# Designing a minibinder against an archaeal cyclin

The surface this binder covers, on a cyclin from Euryarchaeota, is made of several helices, an adjoining loop and the tail of the chain. The binder is a helical miniprotein of 93 residues.

Target sequence: MAADRLDLGNEARSRARDIFLSTVPDEARSKRATLAASLYVGALVAGEQQSQGTVADAVGVSRLSVQQRWKEQLEAAGLEPPDW

Starting design: DVEREIRRRLRRLERSLERLLERGKMTPQQLRIFQSTFADVVEDMAEDYPGAADLAEIAEAFRNRPNLTIDEGKARLREMLRRIRRFLRRLEQ

Predicted complex (target, then binder):
């Protein structure tokens, strides 16, 4: 699984799962991109931050898929994203 | 024109970073998030413009330092701001 490839701890996995379940779309392709952004943000908030490229590779999506979605996932985690 | 687009993106980052530092208040979690997401934005620029690789390297070094004190985190953001300004001056020459 992607979380294993990223060597994520329990908190990062739990945060990513909660973010994913609160935002999951109907479409299968969108589900993987949402999962990647959820893992990226979950790791960020847990203090186990990974680059967008590393997370995208682990999930099997483009880095752009993560770049386009991470602010929404951060908002879903209850955090205000930066202006960049 | 790649250089022009990189300049525009860096000026946007400069203004955003100035506003963030002017606010003054940040939690350790916010600092970690700002540093890590900032590193990814700069890395994206460096993929399109190798001249920005120095910025990407510096940002990545900051990503690998979790559990920053607030003062240390602010100092790192100010250093990045100085580097952006220096880089922008070079592009205008």
């Amino acid at each position: 699984m992607a979380a294993d490839r990223l060597d994520l701890g329990n908190e990062a996995r739990s945060r990513a799962r909660d973010i994913f379940l609160s935002t999951v779309p109907d479409e299968a392709r969108s589900k993987r991109a949402t999962l990647a952004a959820s893992l990226y943000v979950g790791a960020l908030v847990a203090g186990e931050q990974q680059s967008q490229g590393t997370v995208a590779d682990a999930v099997g999506v483009s880095r752009l898929s993560v770049q386009q979605r991470w602010k929404e996932q951060l908002e879903a985690a209850g955090l205000e994203p930066p202006d960049w | 024109d790649v250089e022009r687009e990189i300049r525009r993106r860096l000026r946007r980052l400069e203004r955003s970073l100035e506003r963030l530092l002017e606010r003054g208040k940040m939690t350790p979690q916010q600092l970690r998030i700002f540093q890590s997401t900032f590193a990814d934005v700069v890395e994206d620029m460096a993929e399109d413009y190798p001249g920005a690789a120095d910025l990407a390297e510096i940002a990545e070094a900051f990503r690998n330092r979790p559990n920053l004190t607030i003062d240390e985190g602010k100092a790192r953001l100010r250093e990045m701001l100085r580097r952006i300004r220096r880089f922008l001056r070079r592009l205008e020459q």

Every structure here, and every effect on binding, comes from computer prediction rather than measurement. Each round edits the best design so far and is compared with it.

## Round 1: L17A/R32S/F34H

Q: What happens when L17A/R32S/F34H shortens two binder side chains and makes a ring polar?

A: The variant is predicted to bind much worse. Ala17 only grazes the target's Trp84, which leucine rested against. Ser32 loses arginine's hydrogen bonds to the target backbone at Leu44 and Val45. His34 stays against the tail and adds hydrogen bonds there, apparently too little to compensate.

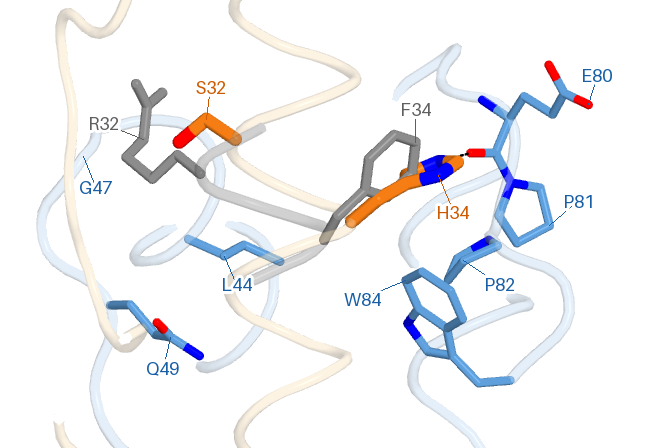
F34H and R32S near the target's Leu44, Gln49, Pro82 and Trp84, with old side chains gray, new ones orange and target residues blue. Only one of the repeated predictions is pictured each time, with dashes for its possible hydrogen bonds; the text counts only contacts that most of the models share.

## Round 2: R32Q/I33F

Q: How do the neighboring edits R32Q/I33F fare in the binder's second helix?

A: They are strongly disfavored by the calculation, which finds no reliable binding arrangement. Glutamine lacks Arg32's charge and reach, and phenylalanine may crowd the spot where Ile33 meets the target's Leu74. Either could be responsible.

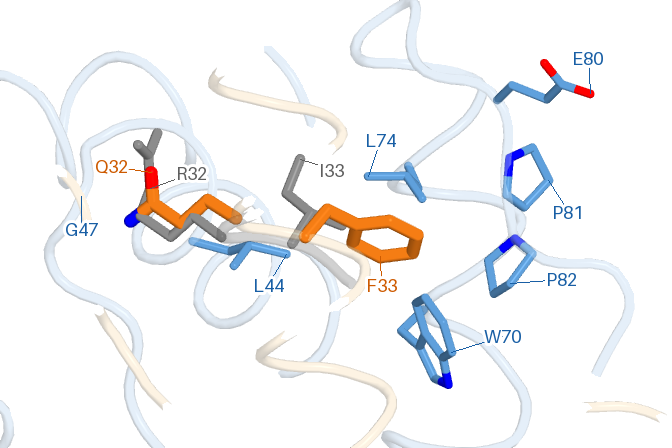
I33F and R32Q beside the target's Leu44, Gly47, Trp70 and Leu74.

## Round 3: L17I/R19Y/R32V

Q: What does L17I/R19Y/R32V, which replaces two arginines, do?

A: It underperforms badly in silico, and its placement is uncertain. Tyrosine cannot reproduce Arg19's salt bridge to the target's Asp83, and valine's side chain cannot donate Arg32's hydrogen bonds. Isoleucine also changes the shape offered to the target's Trp84.

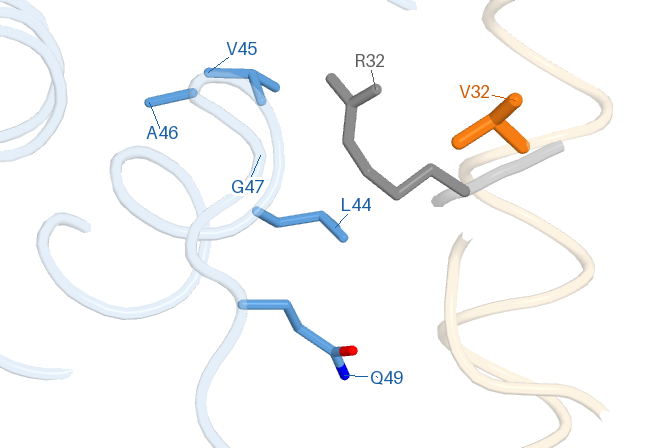
R32V near the target's Leu44, Val45, Gly47 and Gln49.

## Round 4: S36K/D40S

Q: How does S36K/D40S, a shift toward positive charge on the second helix, compare?

A: It is predicted to bind worse, and the binder shifts position. Residue 36 moves its contact from the target's Gln49 to Leu44. Asp40 was hydrogen-bonded to the target's Tyr40 and the backbone of Gln52, whereas serine bonds to Gln49. The salt bridge from the binder's Glu47 to the target's Arg63 also disappears, suggesting that this end of the helix has lost an anchor.

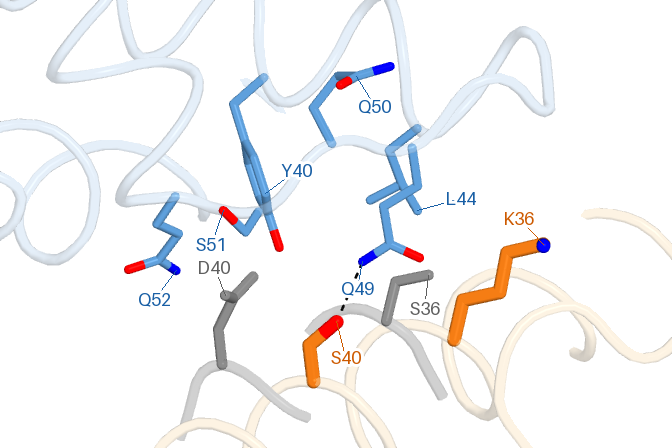
D40S and S36K among the target's Tyr40, Leu44, Gln49 and Gln52.

## Round 5: I33L/E43D/E47F

Q: What follows from I33L/E43D/E47F, spread along the same helix?

A: The calculation heavily disfavors it and cannot settle on a complex. The binder's Glu43 had no lasting target contact, but Glu47 paired with the target's Arg63, a salt bridge phenylalanine cannot form. Leucine branches differently from Ile33, which might alter the fit against the target's Leu74.

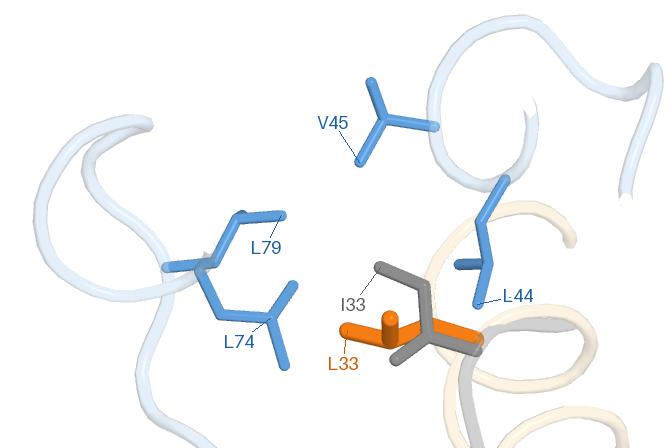
I33L beside the target's Leu44, Val45, Leu74 and Leu79.

## Round 6: S16Y/L17N/F38Y

Q: What if S16Y/L17N/F38Y brings in two tyrosines and an amide?

A: Predicted binding is far worse, with no trustworthy docked structure. All three original side chains touched the target's Trp84. Extra bulk at 16 and polar groups at 17 and 38 plausibly spoil a snug, mostly nonpolar seat for its ring.

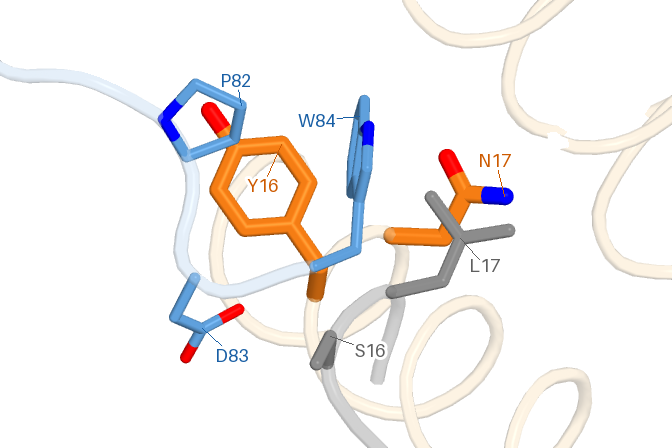
S16Y and L17N near the target's Pro82, Asp83 and Trp84.

## Round 7: L20A/D40N

Q: How does L20A/D40N, trimming a leucine and neutralizing an acid, perform?

A: It underperforms by a wide margin in silico. Ala20 still reaches the target's Trp84. Asn40 keeps the hydrogen bond to the target's Tyr40 but loses Gln52, and the binder's Glu47 salt bridge breaks. Asparagine swaps an acceptor oxygen for a donor group, which may suit that backbone poorly.

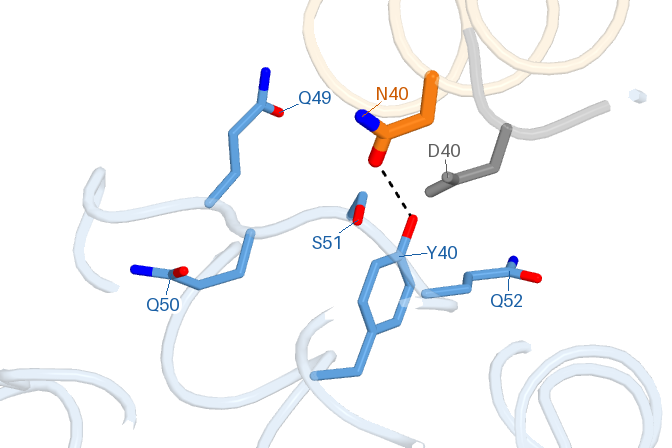
D40N beside the target's Tyr40, Ser51 and Gln52.

## Round 8: R32K/T37F/E43I

Q: What is the result of R32K/T37F/E43I, all in the second helix?

A: It is strongly disfavored, and the calculation leaves the binder's position unresolved. Lysine keeps Arg32's charge but lacks its forked hydrogen-bonding tip. Thr37 nestled against the target's Tyr40 and Trp70 and hydrogen-bonded to Trp84, while phenylalanine has no hydroxyl and probably too much bulk. Ile43 replaces a residue with no stable contact.

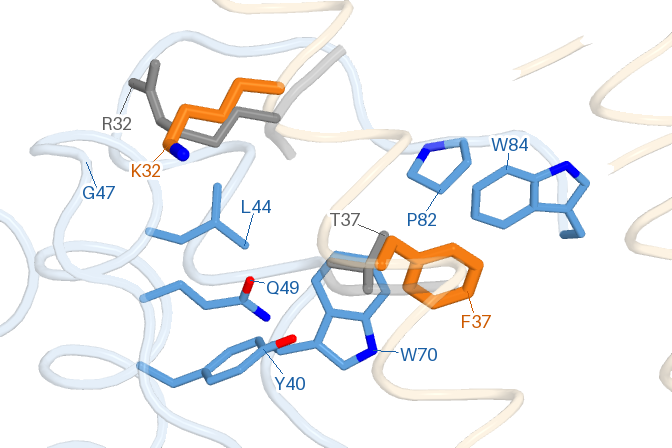
T37F and R32K near the target's Tyr40, Leu44, Trp70 and Trp84.

## Round 9: Q29H/I33A

Q: Where does Q29H/I33A, a pair one helical turn apart, leave the design?

A: It is predicted to bind far worse, and no dependable complex emerges. The binder's Gln29 hydrogen-bonded to the target backbone at Val45, and histidine may fit differently there. Alanine removes most of the side chain that met the target's Leu74, likely leaving a gap.

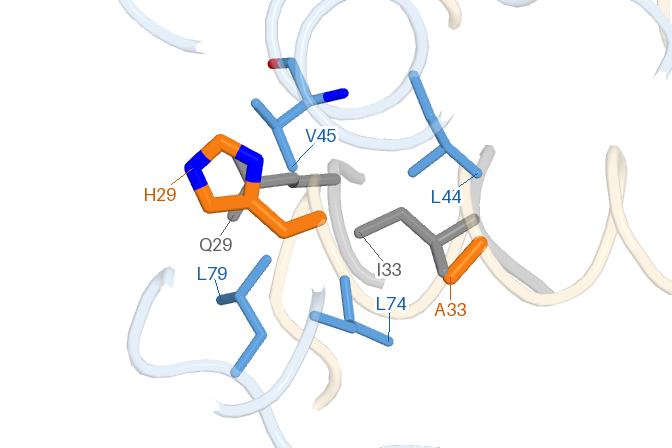
I33A and Q29H facing the target's Leu44, Val45, Leu74 and Leu79.

## Round 10: I33T/E47I/R63M

Q: What comes of I33T/E47I/R63M, reaching across the second and third helices?

A: The variant greatly underperforms in silico, without a credible binding mode. Threonine keeps isoleucine's branching but brings a hydroxyl toward the target's nonpolar Leu74. Ile47 cannot form a salt bridge with the target's Arg63, and methionine replaces the binder's own Arg63, which lay against the target's Ser51. Their separate effects are unknown.

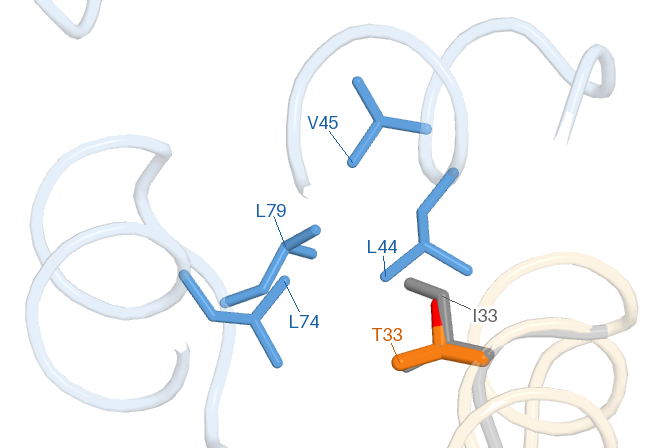
I33T, laid onto the earlier design's pose, near the target's Leu44, Val45, Leu74 and Leu79.

## Round 11: Q29L/F34Y

Q: How does Q29L/F34Y, removing one polar group and adding another, turn out?

A: It is favored by the calculation and becomes the best design so far. Leu29 trades the hydrogen bond to the target's Val45 backbone for nonpolar contact with Val45 and Leu79. Tyr34 keeps phenylalanine's place against the target's Pro82 and Trp84. The binder's Ile33 now also meets the target's Leu44 and Leu79, and Ser16 bonds to the target backbone at Asp83. A broader hydrophobic patch is a plausible reason, though neither edit is tested alone.

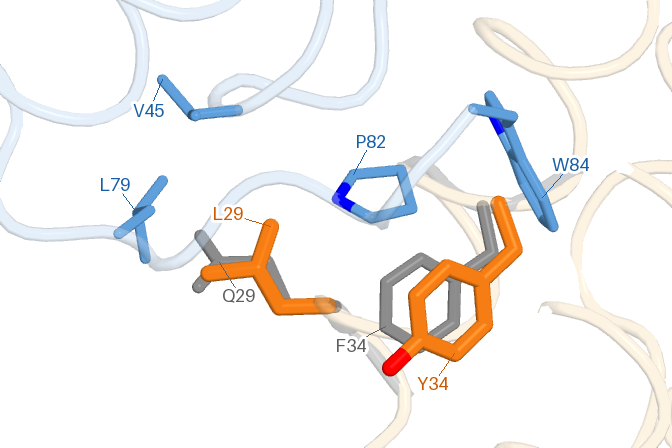
F34Y and Q29L against the target's Val45, Leu79, Pro82 and Trp84.

## Round 12: F38I/D40N

Q: With Leu29 and Tyr34 carried forward, what does F38I/D40N do?

A: It is predicted to bind much worse. Ile38 still touches the target's Trp84, though without an aromatic face. Asn40 holds the target's Tyr40 but gives up Ser51, Gln52 and Arg63. The echo of round 7 suggests that the carboxylate matters, although Ile38 may share the blame.

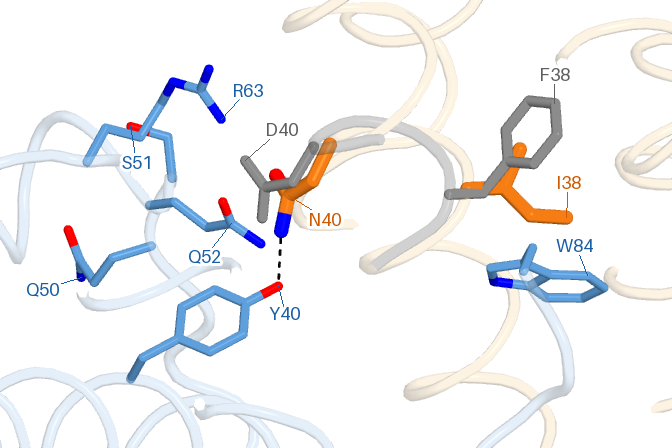
D40N and F38I near the target's Tyr40, Gln52, Arg63 and Trp84.

## Round 13: S16I/V41W

Q: What happens when S16I/V41W enlarges a side chain on each of the first two helices?

A: The calculation sharply disfavors it. Both new residues touch the target's Trp84, but Ile16 loses serine's hydrogen bond to the target backbone at Asp83, and the binder's Leu13 and Leu17 lose touch with Trp84. The added bulk seems to displace existing contacts.

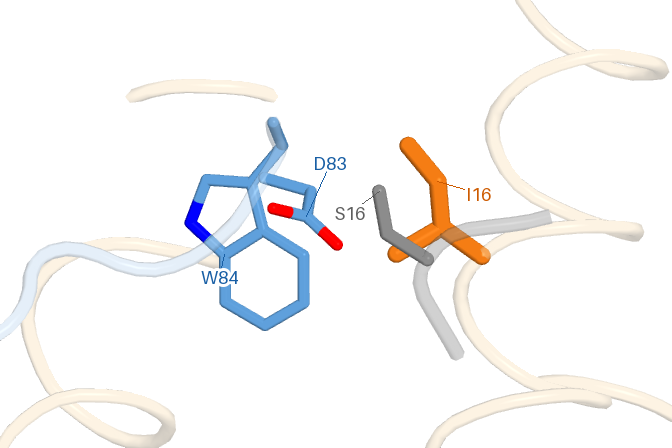
S16I beside the target's Asp83 and Trp84.

## Round 14: L13A/Q30V/I58Q

Q: How does L13A/Q30V/I58Q, with an edit in each of three helices, compare?

A: It outperforms the best design so far in silico and takes its place. Ala13 still touches the target's Trp84, while binder positions 30 and 58 make no persistent target contact before or after. The binder's Arg12 gains contact with the target's Asp83, but other contacts vanish, including that of the binder's Leu20 with Trp84. These changes do not clearly explain the gain.

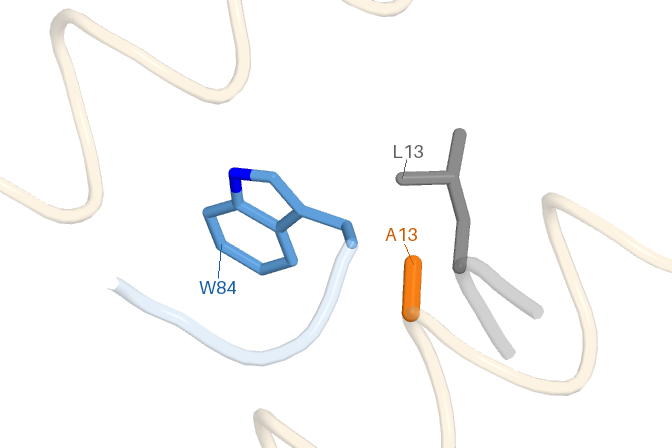
L13A next to the target's Trp84.

## Round 15: E3Y/R11E/L77F

Q: With Ala13, Val30 and Gln58 also kept, what does E3Y/R11E/L77F do in the first and fourth helices?

A: It underperforms in silico. None of these positions holds a target contact in either version. The binder's Arg12 loses its salt bridge to the target's Asp83, though it also escapes the like charge of the target's Lys71. The effect is presumably indirect, perhaps through Glu11 changing the local charge.

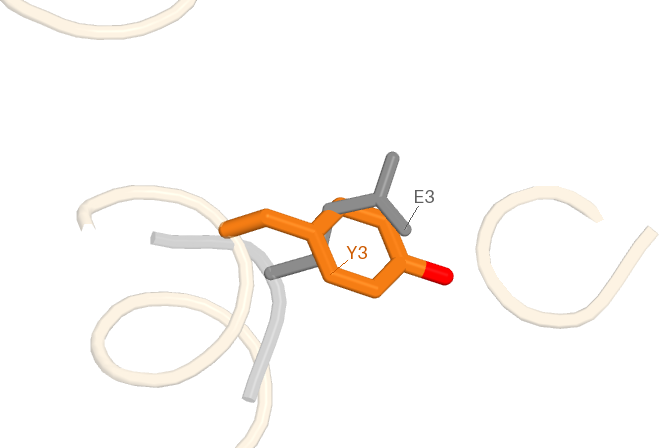
E3Y, with no target residue close enough to be drawn.

## Round 16: R32A/F38D/D40N

Q: What is the outcome of R32A/F38D/D40N along the second helix?

A: Binding is predicted to be far worse, and the complex cannot be placed with confidence. Alanine removes Arg32's means of bonding to the target backbone, Asp38 puts charge where a ring met the target's Trp84, and Asn40 removes the carboxylate. Any of these could contribute.

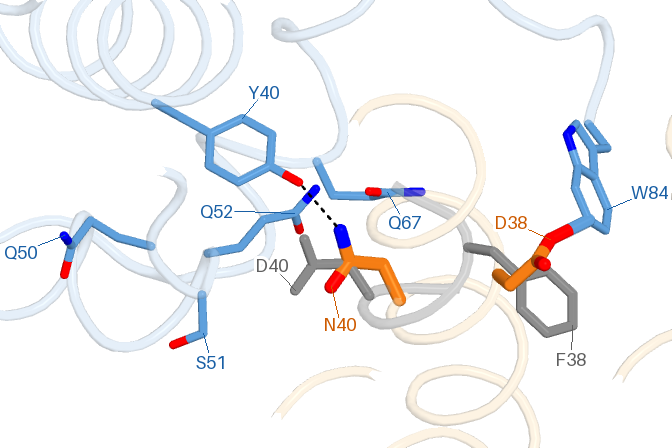
D40N and F38D near the target's Tyr40, Gln52, Gln67 and Trp84.

## What this target wants

The best design overall comes from round 14 and carries L13A/Q29L/Q30V/F34Y/I58Q. It is predicted to bind far better than the start, with a confidently modelled interface.

Final design: DVEREIRRRLRRAERSLERLLERGKMTPLVLRIYQSTFADVVEDMAEDYPGAADLAEQAEAFRNRPNLTIDEGKARLREMLRRIRRFLRRLEQ

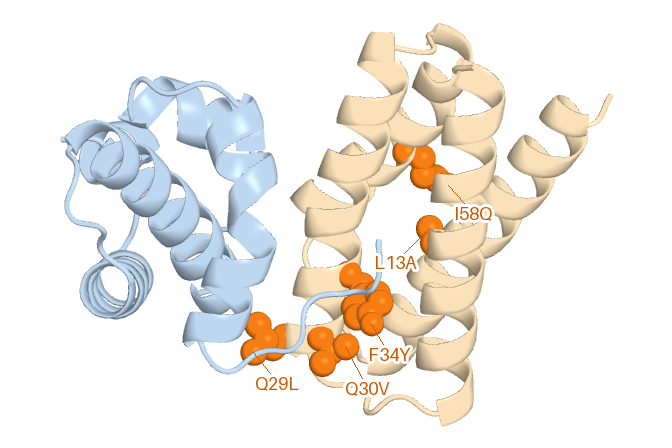
The final complex, with the target pale blue, the binder pale orange and side chains that differ from the start as orange spheres.

Because edits always come in groups, the lessons for single positions are inferences. The predictions favor a close-fitting seat for the target's Trp84, built from the binder's small Ala13 and Ser16, aliphatic Leu17 and Val41, aromatic Tyr34 and Phe38, and hydrogen-bonding Thr37. Beside it, they favor the binder's Leu29 and Ile33 covering the target's hydrophobic Leu44, Val45, Leu74 and Leu79.

Among the polar contacts, they favor the binder's Arg32 bonding to the target backbone at Leu44 and Val45, and Asp40 bonding to the target's Tyr40 and Gln52 backbone. Complementary charges complete the modelled interface: the binder's Arg12 and Arg19 pair with the target's Asp83, and its Asp44 and Glu47 with the target's Arg63.

The predictions argue against crowding Trp84, putting charge at binder position 38, or making Glu47 nonpolar. Every variant that replaces the binder's Arg32, Ile33 or Asp40 is disfavored, even when the substitute is chemically similar.